The target is a DUF177 domain-containing protein from Bacillota.

Target sequence: MVIDVRKCNAERKYTGELDFGFRGDESLIDIPFVCFSSPVQAHLFYEILEDDSVEVSGEVSFTLKGACSRCLKEIEQRISYETEALFVPQGRKAEAEDYTYRNGIVDLGEFLRDTVLFALPSALFCPEGCSAPEYNEE

Starting binder sequence: MNVKRAAFRLFKKLKPRLEKKDYIEFRRTIHRLYARAGGEENPKEIFEYLEKLEKEFEAAYLKKQRRKRR

A model of the two together, with the target as the first chain:
Amino acid sequence: MVIDVRKCNAERKYTGELDFGFRGDESLIDIPFVCFSSPVQAHLFYEILEDDSVEVSGEVSFTLKGACSRCLKEIEQRISYETEALFVPQGRKAEAEDYTYRNGIVDLGEFLRDTVLFALPSALFCPEGCSAPEYNEE
Amino acid sequence: MNVKRAAFRLFKKLKPRLEKKDYIEFRRTIHRLYARAGGEENPKEIFEYLEKLEKEFEAAYLKKQRRKRR
């Protein structure tokens, strides 16, 4: 998925919305017997600023299926995560947390992989609570 | 400032220096911090912890690089 900044500038349309699905990378999951049970859905907005930096913001969502980390019952959990980034044109000084783009093309691939990696939980839990003897509340 | 944004910013800053195993451990640590803080109502303590965590990851990364140079 890309944003064609040159086309946007030529058409003088500096904002846009992207709505799409992609396959989640199961190698990012470190919980045994857990997998994606849906595609990752992305709902993103972008704005091209006067200096050609591109602000991207929005949300990714997906479901995971697997064993509850406390009681081991098979469950499904929906994850929704707000995300944002700044893409700075190559040759300009970017902050350490910013992405860069070149040739007028913002490639969202790395940003989306990073977003999913950070959105993934380290454990699954029953949505209504489970009947485990104790919860760790700290 | 939002603690979730600060944590993701730190992740992106450290990403070129970390191996995949360390990315996963960083994520797990951040999730435990959110659970302990009860959401977003205690950002000051979490920011201080994020600074400590950044230093710990940098030290671990530099140590692994030296062993690999053999």
């Amino acid at each position: 998925m890309v944003i064609d900044v040159r086309k946007c500038n030529a058409e003088r349309k500096y904002t846009g919305e992207l709505d799409f699905g992609f396959r989640g990378d199961e190698s990012l999951i470190d919980i045994p017997f857990v997998c994606f049970s849906s595609p990752v859905q992305a709902h993103l907005f972008y704005e091209i600023l006067e200096d050609d930096s591109v602000e991207v913001s929005g949300e990714v969502s997906f479901t995971l299926k697997g064993a509850c980390s406390r009681c081991l019952k098979e469950i499904e959990q929906r994850i929704s995560y707000e995300t944002e980034a700044l893409f700075v044109p190559q040759g300009r000084k970017a902050e350490a947390e910013d992405y860069t783009y070149r040739n007028g093309i913002v490639d969202l691939g790395e940003f989306l992989r990073d977003t999913v990696l950070f959105a993934l939980p380290s454990a699954l839990f029953c949505p209504e609570g489970c009947s485990a003897p104790e919860y760790n509340e700290e | 400032m939002n603690v979730k944004r600060a944590a993701f910013r730190l992740f992106k800053k450290l990403k070129p220096r970390l191996e995949k195993k360390d990315y996963i451990e960083f994520r797990r640590t951040i999730h435990r911090l959110y659970a302990r803080a009860g959401g977003e109502e205690n950002p000051k303590e979490i920011f201080e912890y994020l600074e400590k965590l950044e230093k710990e990851f940098e030290a671990a990364y530099l140590k692994k690089q030296r062993r690999k140079r053999r």

Every structure and every effect on binding described here comes from computation, not from experiment.

The first design, Phe8Ala/Arg9Phe/Phe26His, alters the starting binder, which serves as the incumbent, or best design so far. In its first helix, Phe8 packs against target Asp114, Thr115 and Phe118, and Arg9 forms a salt bridge with target Glu97; in its second, Phe26 also meets Phe118. Under this variant, interaction with the target is predicted to be disfavoured. No reliable pose emerges. Lost aromatic packing and a lost charge pair are both plausible causes.

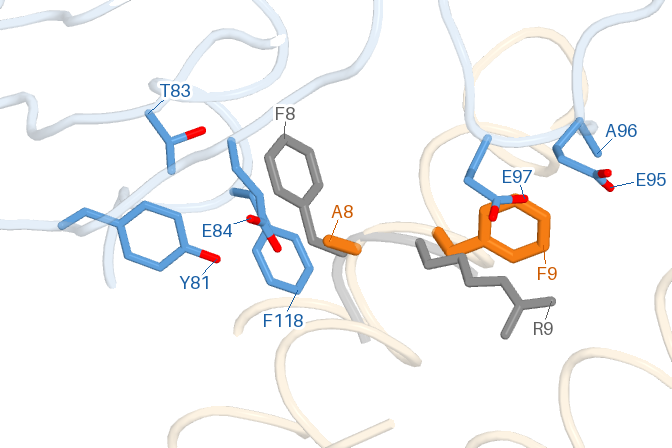
Phe8Ala and Arg9Phe laid onto the earlier pose near target Glu97 and Phe118, with old side chains gray, new ones orange and target residues blue. Throughout, dashed lines are the polar contacts of just the one model drawn; the text goes by what most predictions agree on, which may be fewer bonds.

Lys12Tyr replaces a first-helix lysine lying against target Glu97 and Tyr99. When it is applied, modelled contact with the target weakens. The binder cannot be placed with confidence, perhaps because this acidic neighbourhood suits a flexible cation better than a rigid, neutral ring.

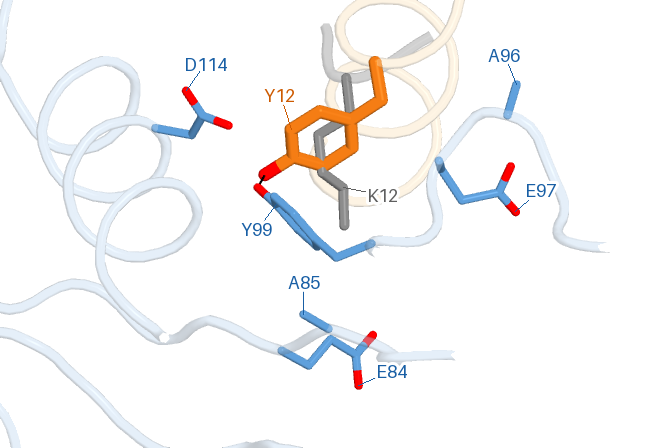
Lys12Tyr near target Glu84, Glu97 and Tyr99.

Phe26Trp enlarges a ring that rests on target Phe118. Predicted affinity is essentially unchanged. The tryptophan finds no steady partner, while binder Phe8 loses target Thr115 and binder Arg27 loses target Phe118, so these particular contacts seem dispensable.

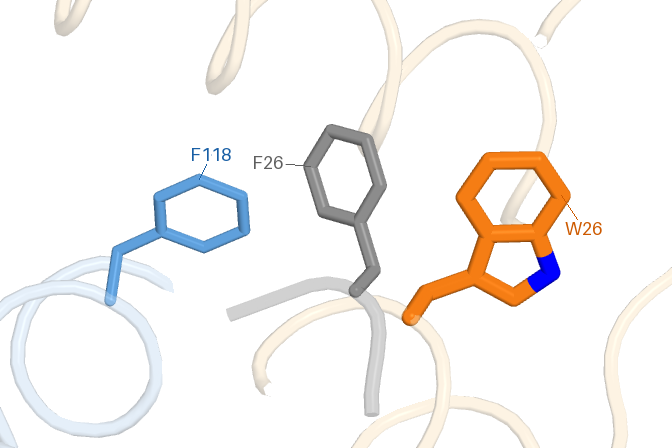
Phe26Trp beside target Phe118.

Phe11Leu changes a first-helix residue packed against target Asp114, Leu117 and Phe118. In this model, it appears to leave the binder worse at binding. The pose becomes uncertain. Since leucine is also hydrophobic, the size and flat face of phenylalanine probably matter.

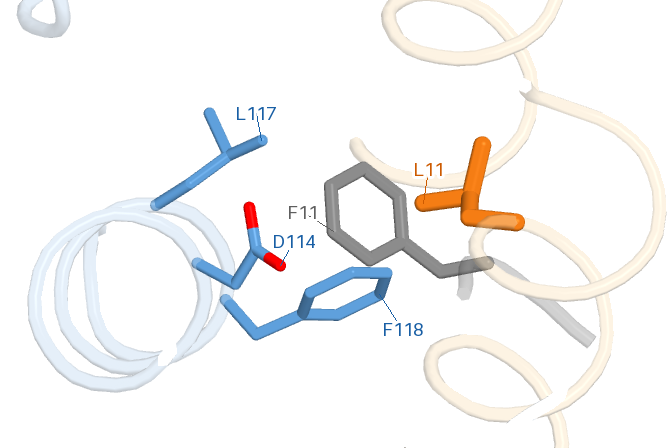
Phe11Leu near target Asp114, Leu117 and Phe118.

Arg27His replaces a second-helix arginine that pairs with target Asp30, hydrogen-bonds to the Leu117 backbone and packs on Phe118. Computed affinity hardly moves. Histidine bonds to the backbones of target Leu117 and Leu120 and lies against Phe118, Leu120 and Pro121, which may offset the missing salt bridge.

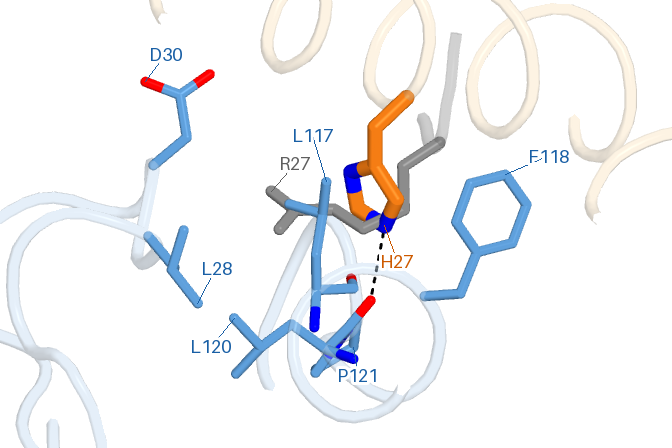
Arg27His among target Asp30, Leu117, Leu120 and Pro121.

Ala7Lys/Arg9Leu/Phe26Arg changes two residues touching target Phe118, along with the arginine paired with target Glu97. Interaction is expected to be disfavoured. No dependable pose results. The design puts charges beside a hydrophobic ring and removes one from an acidic patch, and either could be responsible.

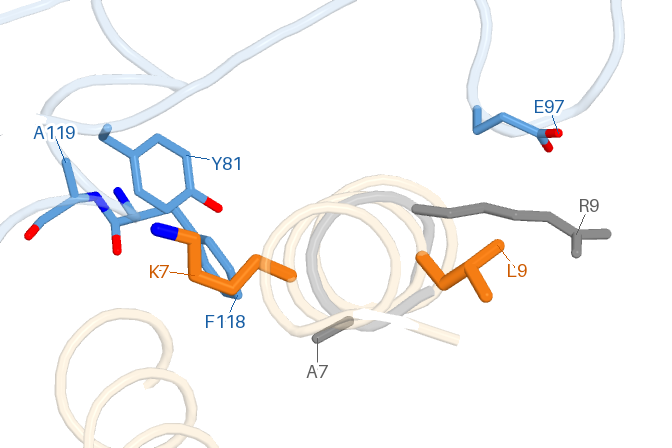
Ala7Lys and Arg9Leu laid onto the earlier pose near target Glu97 and Phe118.

Phe11Leu/Lys13Gly alters the ring on target Asp114, Leu117 and Phe118, and a lysine touching target Ala96. With both applied, predicted contact weakens and the placement is uncertain. Glycine can destabilise a helix, but Phe11Leu alone may account for the result.

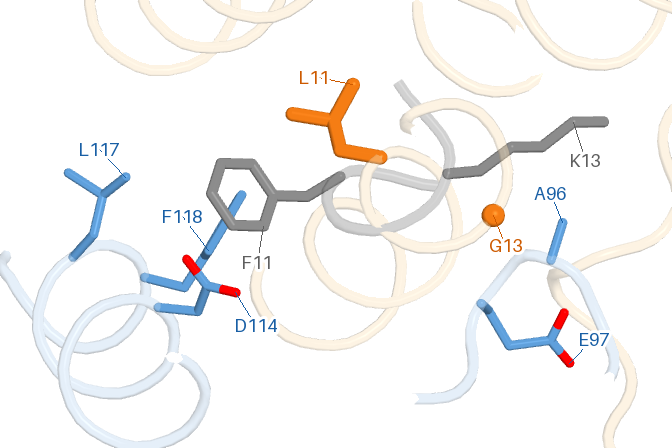
Phe11Leu and Lys13Gly near target Ala96, Leu117 and Phe118.

Lys20Arg exchanges a second-helix residue hydrogen-bonded to the backbone of target Ser27. Modelled affinity stays about the same. The pose shifts, but arginine keeps that bond, suggesting that the two long cations do much the same job.

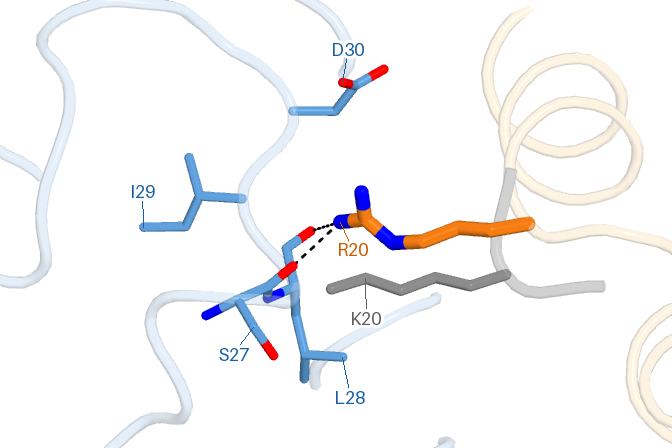
Lys20Arg near target Ser27 and Leu28.

Phe11Tyr/Arg27Glu/His31Glu changes the ring on the target's Asp114–Phe118 stretch, the arginine paired with target Asp30, and a histidine against target Pro121. The model suggests a poorer binder, with no trustworthy pose. Two new carboxylates facing an acidic target may be costly, although the added hydroxyl could also contribute.

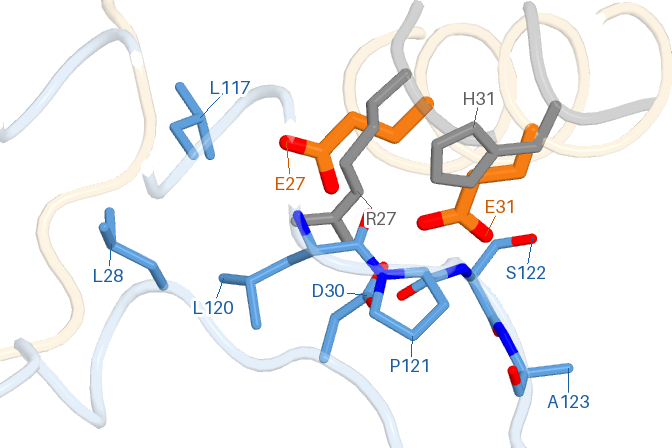
Arg27Glu and His31Glu laid onto the earlier pose near target Asp30 and Pro121.

Arg27Glu alone reverses the charge of the residue contacting target Asp30, Leu117 and Phe118. Predicted affinity moves downward, and the pose is unresolved. Because histidine is tolerated here, repulsion from Asp30 is a likelier cause than mere loss of the salt bridge.

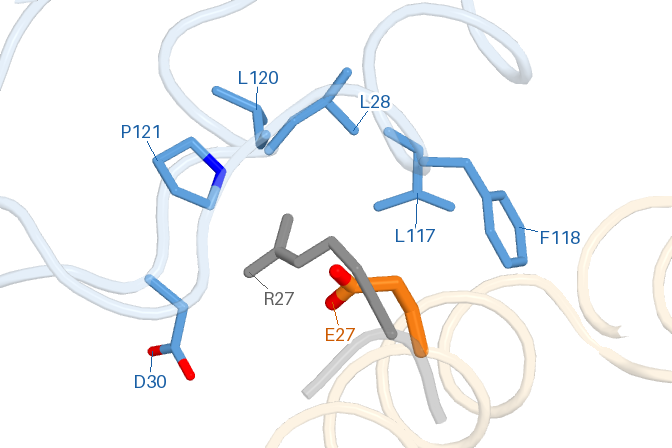
Arg27Glu near target Asp30 and Leu117.

Phe11His/Lys20Glu replaces the ring against target Asp114, Leu117 and Phe118 and the lysine bonded to target Ser27. Under this variant, computed interaction is disfavoured, and no clear binding mode appears. Histidine offers less hydrophobic surface, and glutamate cannot donate lysine's hydrogen bond, but their effects are not separable.

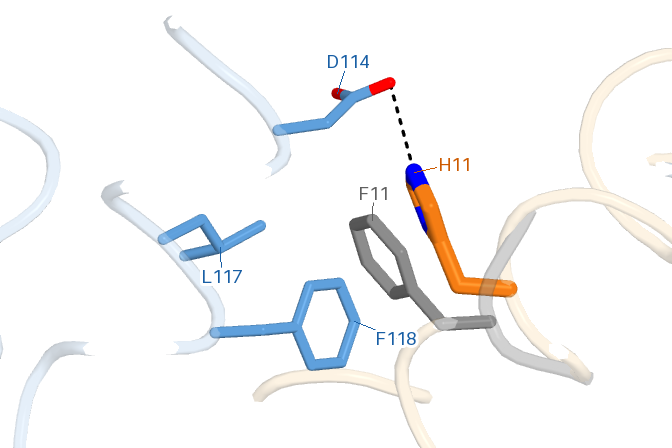
Phe11His near target Asp114, Leu117 and Phe118.

Arg27Met substitutes a neutral chain for the arginine at target Asp30, Leu117 and Phe118. When it is applied, contact is predicted to persist at about the same strength. The pose is unreliable, however, so this only weakly supports the view that position 27 can do without a positive charge.

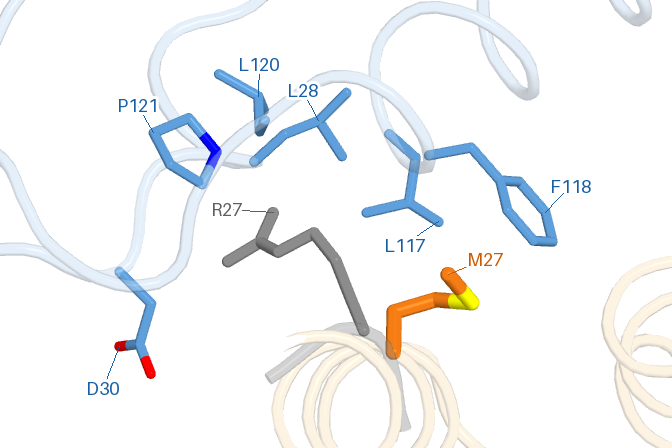
Arg27Met near target Asp30, Leu117 and Phe118.

Arg9Leu/Lys13Phe replaces two cations that meet target Glu97 and Ala96, respectively. Expected affinity is reduced, and the binder has no convincing placement. Hydrophobic groups probably suit this acidic loop poorly, though neither mutation is tested alone.

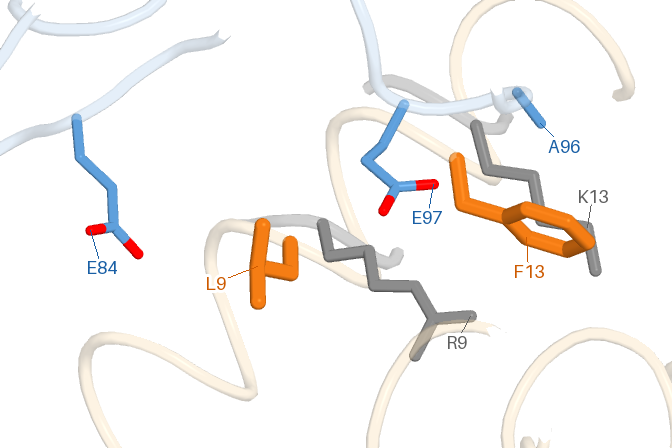
Arg9Leu and Lys13Phe near target Glu84, Ala96 and Glu97.

Ile24Phe/Tyr61Leu alters a second-helix residue touching target Asp30 and a third-helix residue with no steady target contact. In this model, the pair leaves the binder better at binding, and the design becomes the incumbent. Phe24 reaches target Leu28 and Leu117 as well as Asp30, although binder Arg27 loses its packing on Phe118. Leu61 remains out of contact. Broader hydrophobic packing is the likely explanation, but an indirect contribution from Leu61 cannot be excluded.

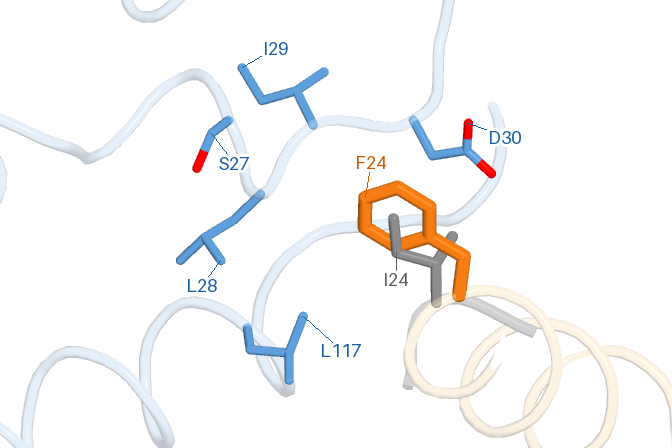
Ile24Phe near target Leu28, Asp30 and Leu117.

Leu62Ala shortens a third-helix residue that has no lasting contact with the target. Predicted affinity scarcely moves, and the mutation is not retained. Alanine also stays clear of the target, consistent with a position outside the interface.

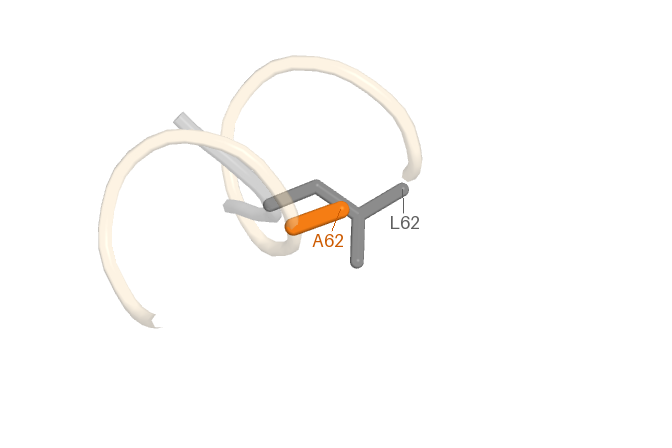
Leu62Ala, with the old binder laid onto the new pose and no target residue close enough to draw.

Phe8Met/Tyr23Pro/Phe24Leu replaces three aromatics: Phe8 on target Asp114 and Phe118, Tyr23 on Leu117, and Phe24 on Leu28, Asp30 and Leu117. Interaction is predicted to be disfavoured, and no firm pose remains. Proline may distort the second helix, and the other substitutions may thin the packing.

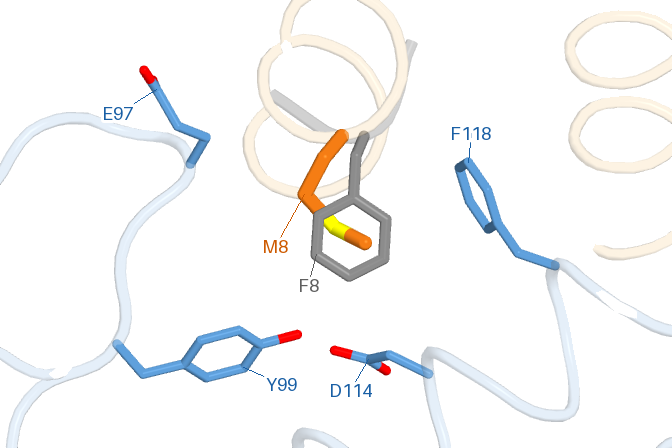
Phe8Met near target Asp114 and Phe118.

Lys12Arg/Tyr23Gln/Ile30Ala changes the lysine against target Glu97 and Tyr99, the tyrosine on target Leu117, and a second-helix isoleucine that now lacks a steady contact. With these applied, modelled contact strengthens greatly, and all three pass into the incumbent. Arg12 forms a salt bridge with target Glu84, hydrogen-bonds to the backbones of Glu84 and Glu97, and packs on Ala85, Glu97 and Tyr99. Gln23 and Ala30 only graze target Leu117 and Phe118, respectively. Binder Arg9 also gains a salt bridge to Glu84, and binder Arg27 regains Phe118. Arginine's ability to donate several hydrogen bonds offers an explanation, but no design isolates it.

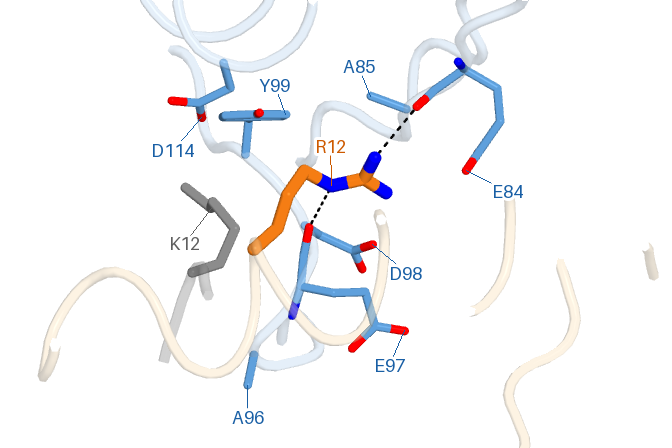
Lys12Arg among target Glu84, Ala85, Glu97 and Tyr99.

Lys20Leu replaces the lysine hydrogen-bonded to target Ser27. Predicted affinity is greatly improved, making this design the incumbent. Leucine only brushes target Ser27, Leu28, Arg113 and Leu117, while binder Arg5 loses its packing on Glu84 and binder Arg27 its salt bridge with Asp30. These contacts do not explain so large a gain. Possibly a neutral, helix-favouring residue sits more comfortably than a cation near the target's leucines and Arg113.

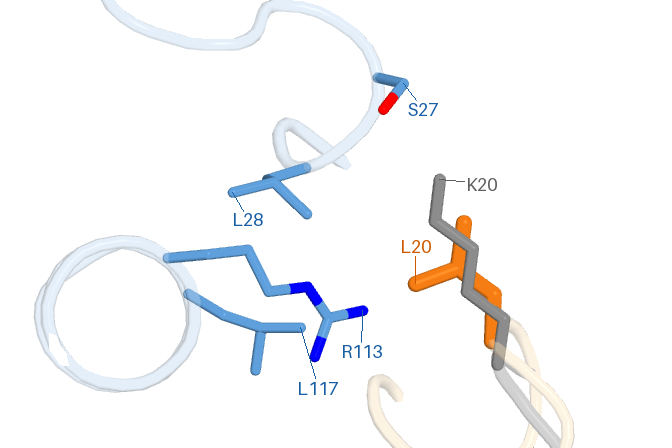
Lys20Leu near target Ser27, Leu28, Arg113 and Leu117.

Phe24Ile/Pro43Ala restores the original residue in place of the ring on target Leu28 and Asp30, and replaces a third-helix proline with no steady target contact. In this model, the binder appears far worse at binding. Ile24 touches only Asp30, and Ala43 remains out of contact. Binder Arg5 regains packing on target Glu84 but loses a salt bridge with Glu82. Together with the earlier gain, this suggests that the ring's reach to Leu28 matters, although both comparisons include a second mutation.

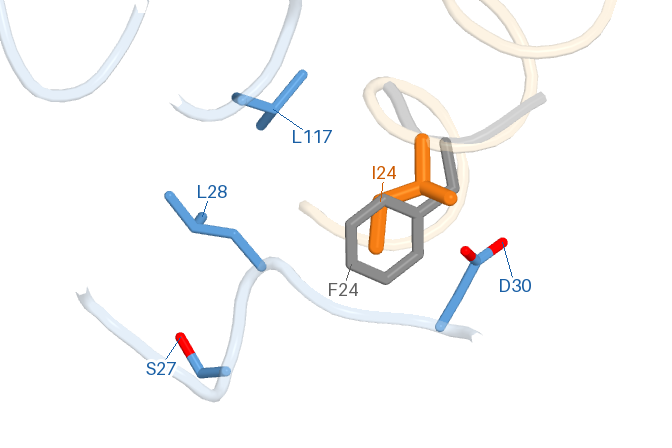
Phe24Ile near target Leu28 and Asp30.

The best design overall therefore carries Lys12Arg/Lys20Leu/Tyr23Gln/Ile24Phe/Ile30Ala/Tyr61Leu. It is predicted to bind far better than the starting binder, with a confidently modelled interface.

Final binder sequence: MNVKRAAFRLFRKLKPRLELKDQFEFRRTAHRLYARAGGEENPKEIFEYLEKLEKEFEAALLKKQRRKRR

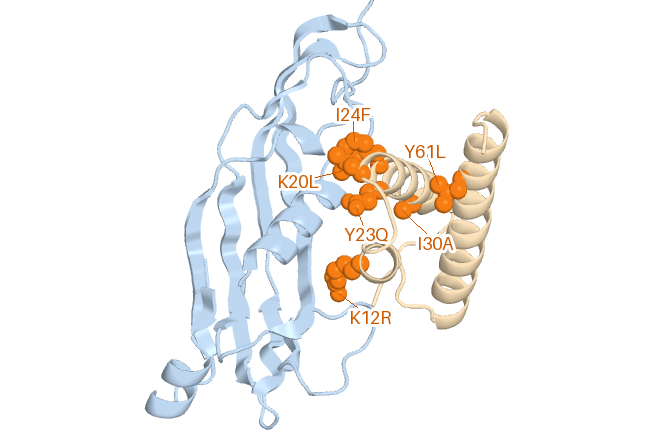
The final complex, with the target pale blue, the binder pale orange and side chains that differ from the start as orange spheres.

The predictions favour a binder whose first two helices cover the target's hydrophobic patch around Leu117 and Phe118. Binder Phe11 has the most direct support there, accompanied by Ala7, Phe8 and Phe26, though the last tolerates tryptophan. Towards target Leu28, the preference is for an aromatic ring at binder position 24 and leucine rather than a cation at 20, with Gln23 nearby hydrogen-bonding to target Arg113.

Around this patch, the predictions favour positive side chains: binder Arg5, Arg9 and Arg12 at target Glu82, Glu84 and Glu97, binder Lys15 at target Glu110 and Asp114, and binder Arg28 at target Asp30. Position 27 accepts arginine or histidine, both of which bond to the target backbone. The changes to avoid are leucine at 11, tyrosine at 12 and glutamate at 27. On the weaker evidence of combined mutations, the same applies to hydrophobic residues at 9, smaller side chains at 8 and 24, and proline at 23.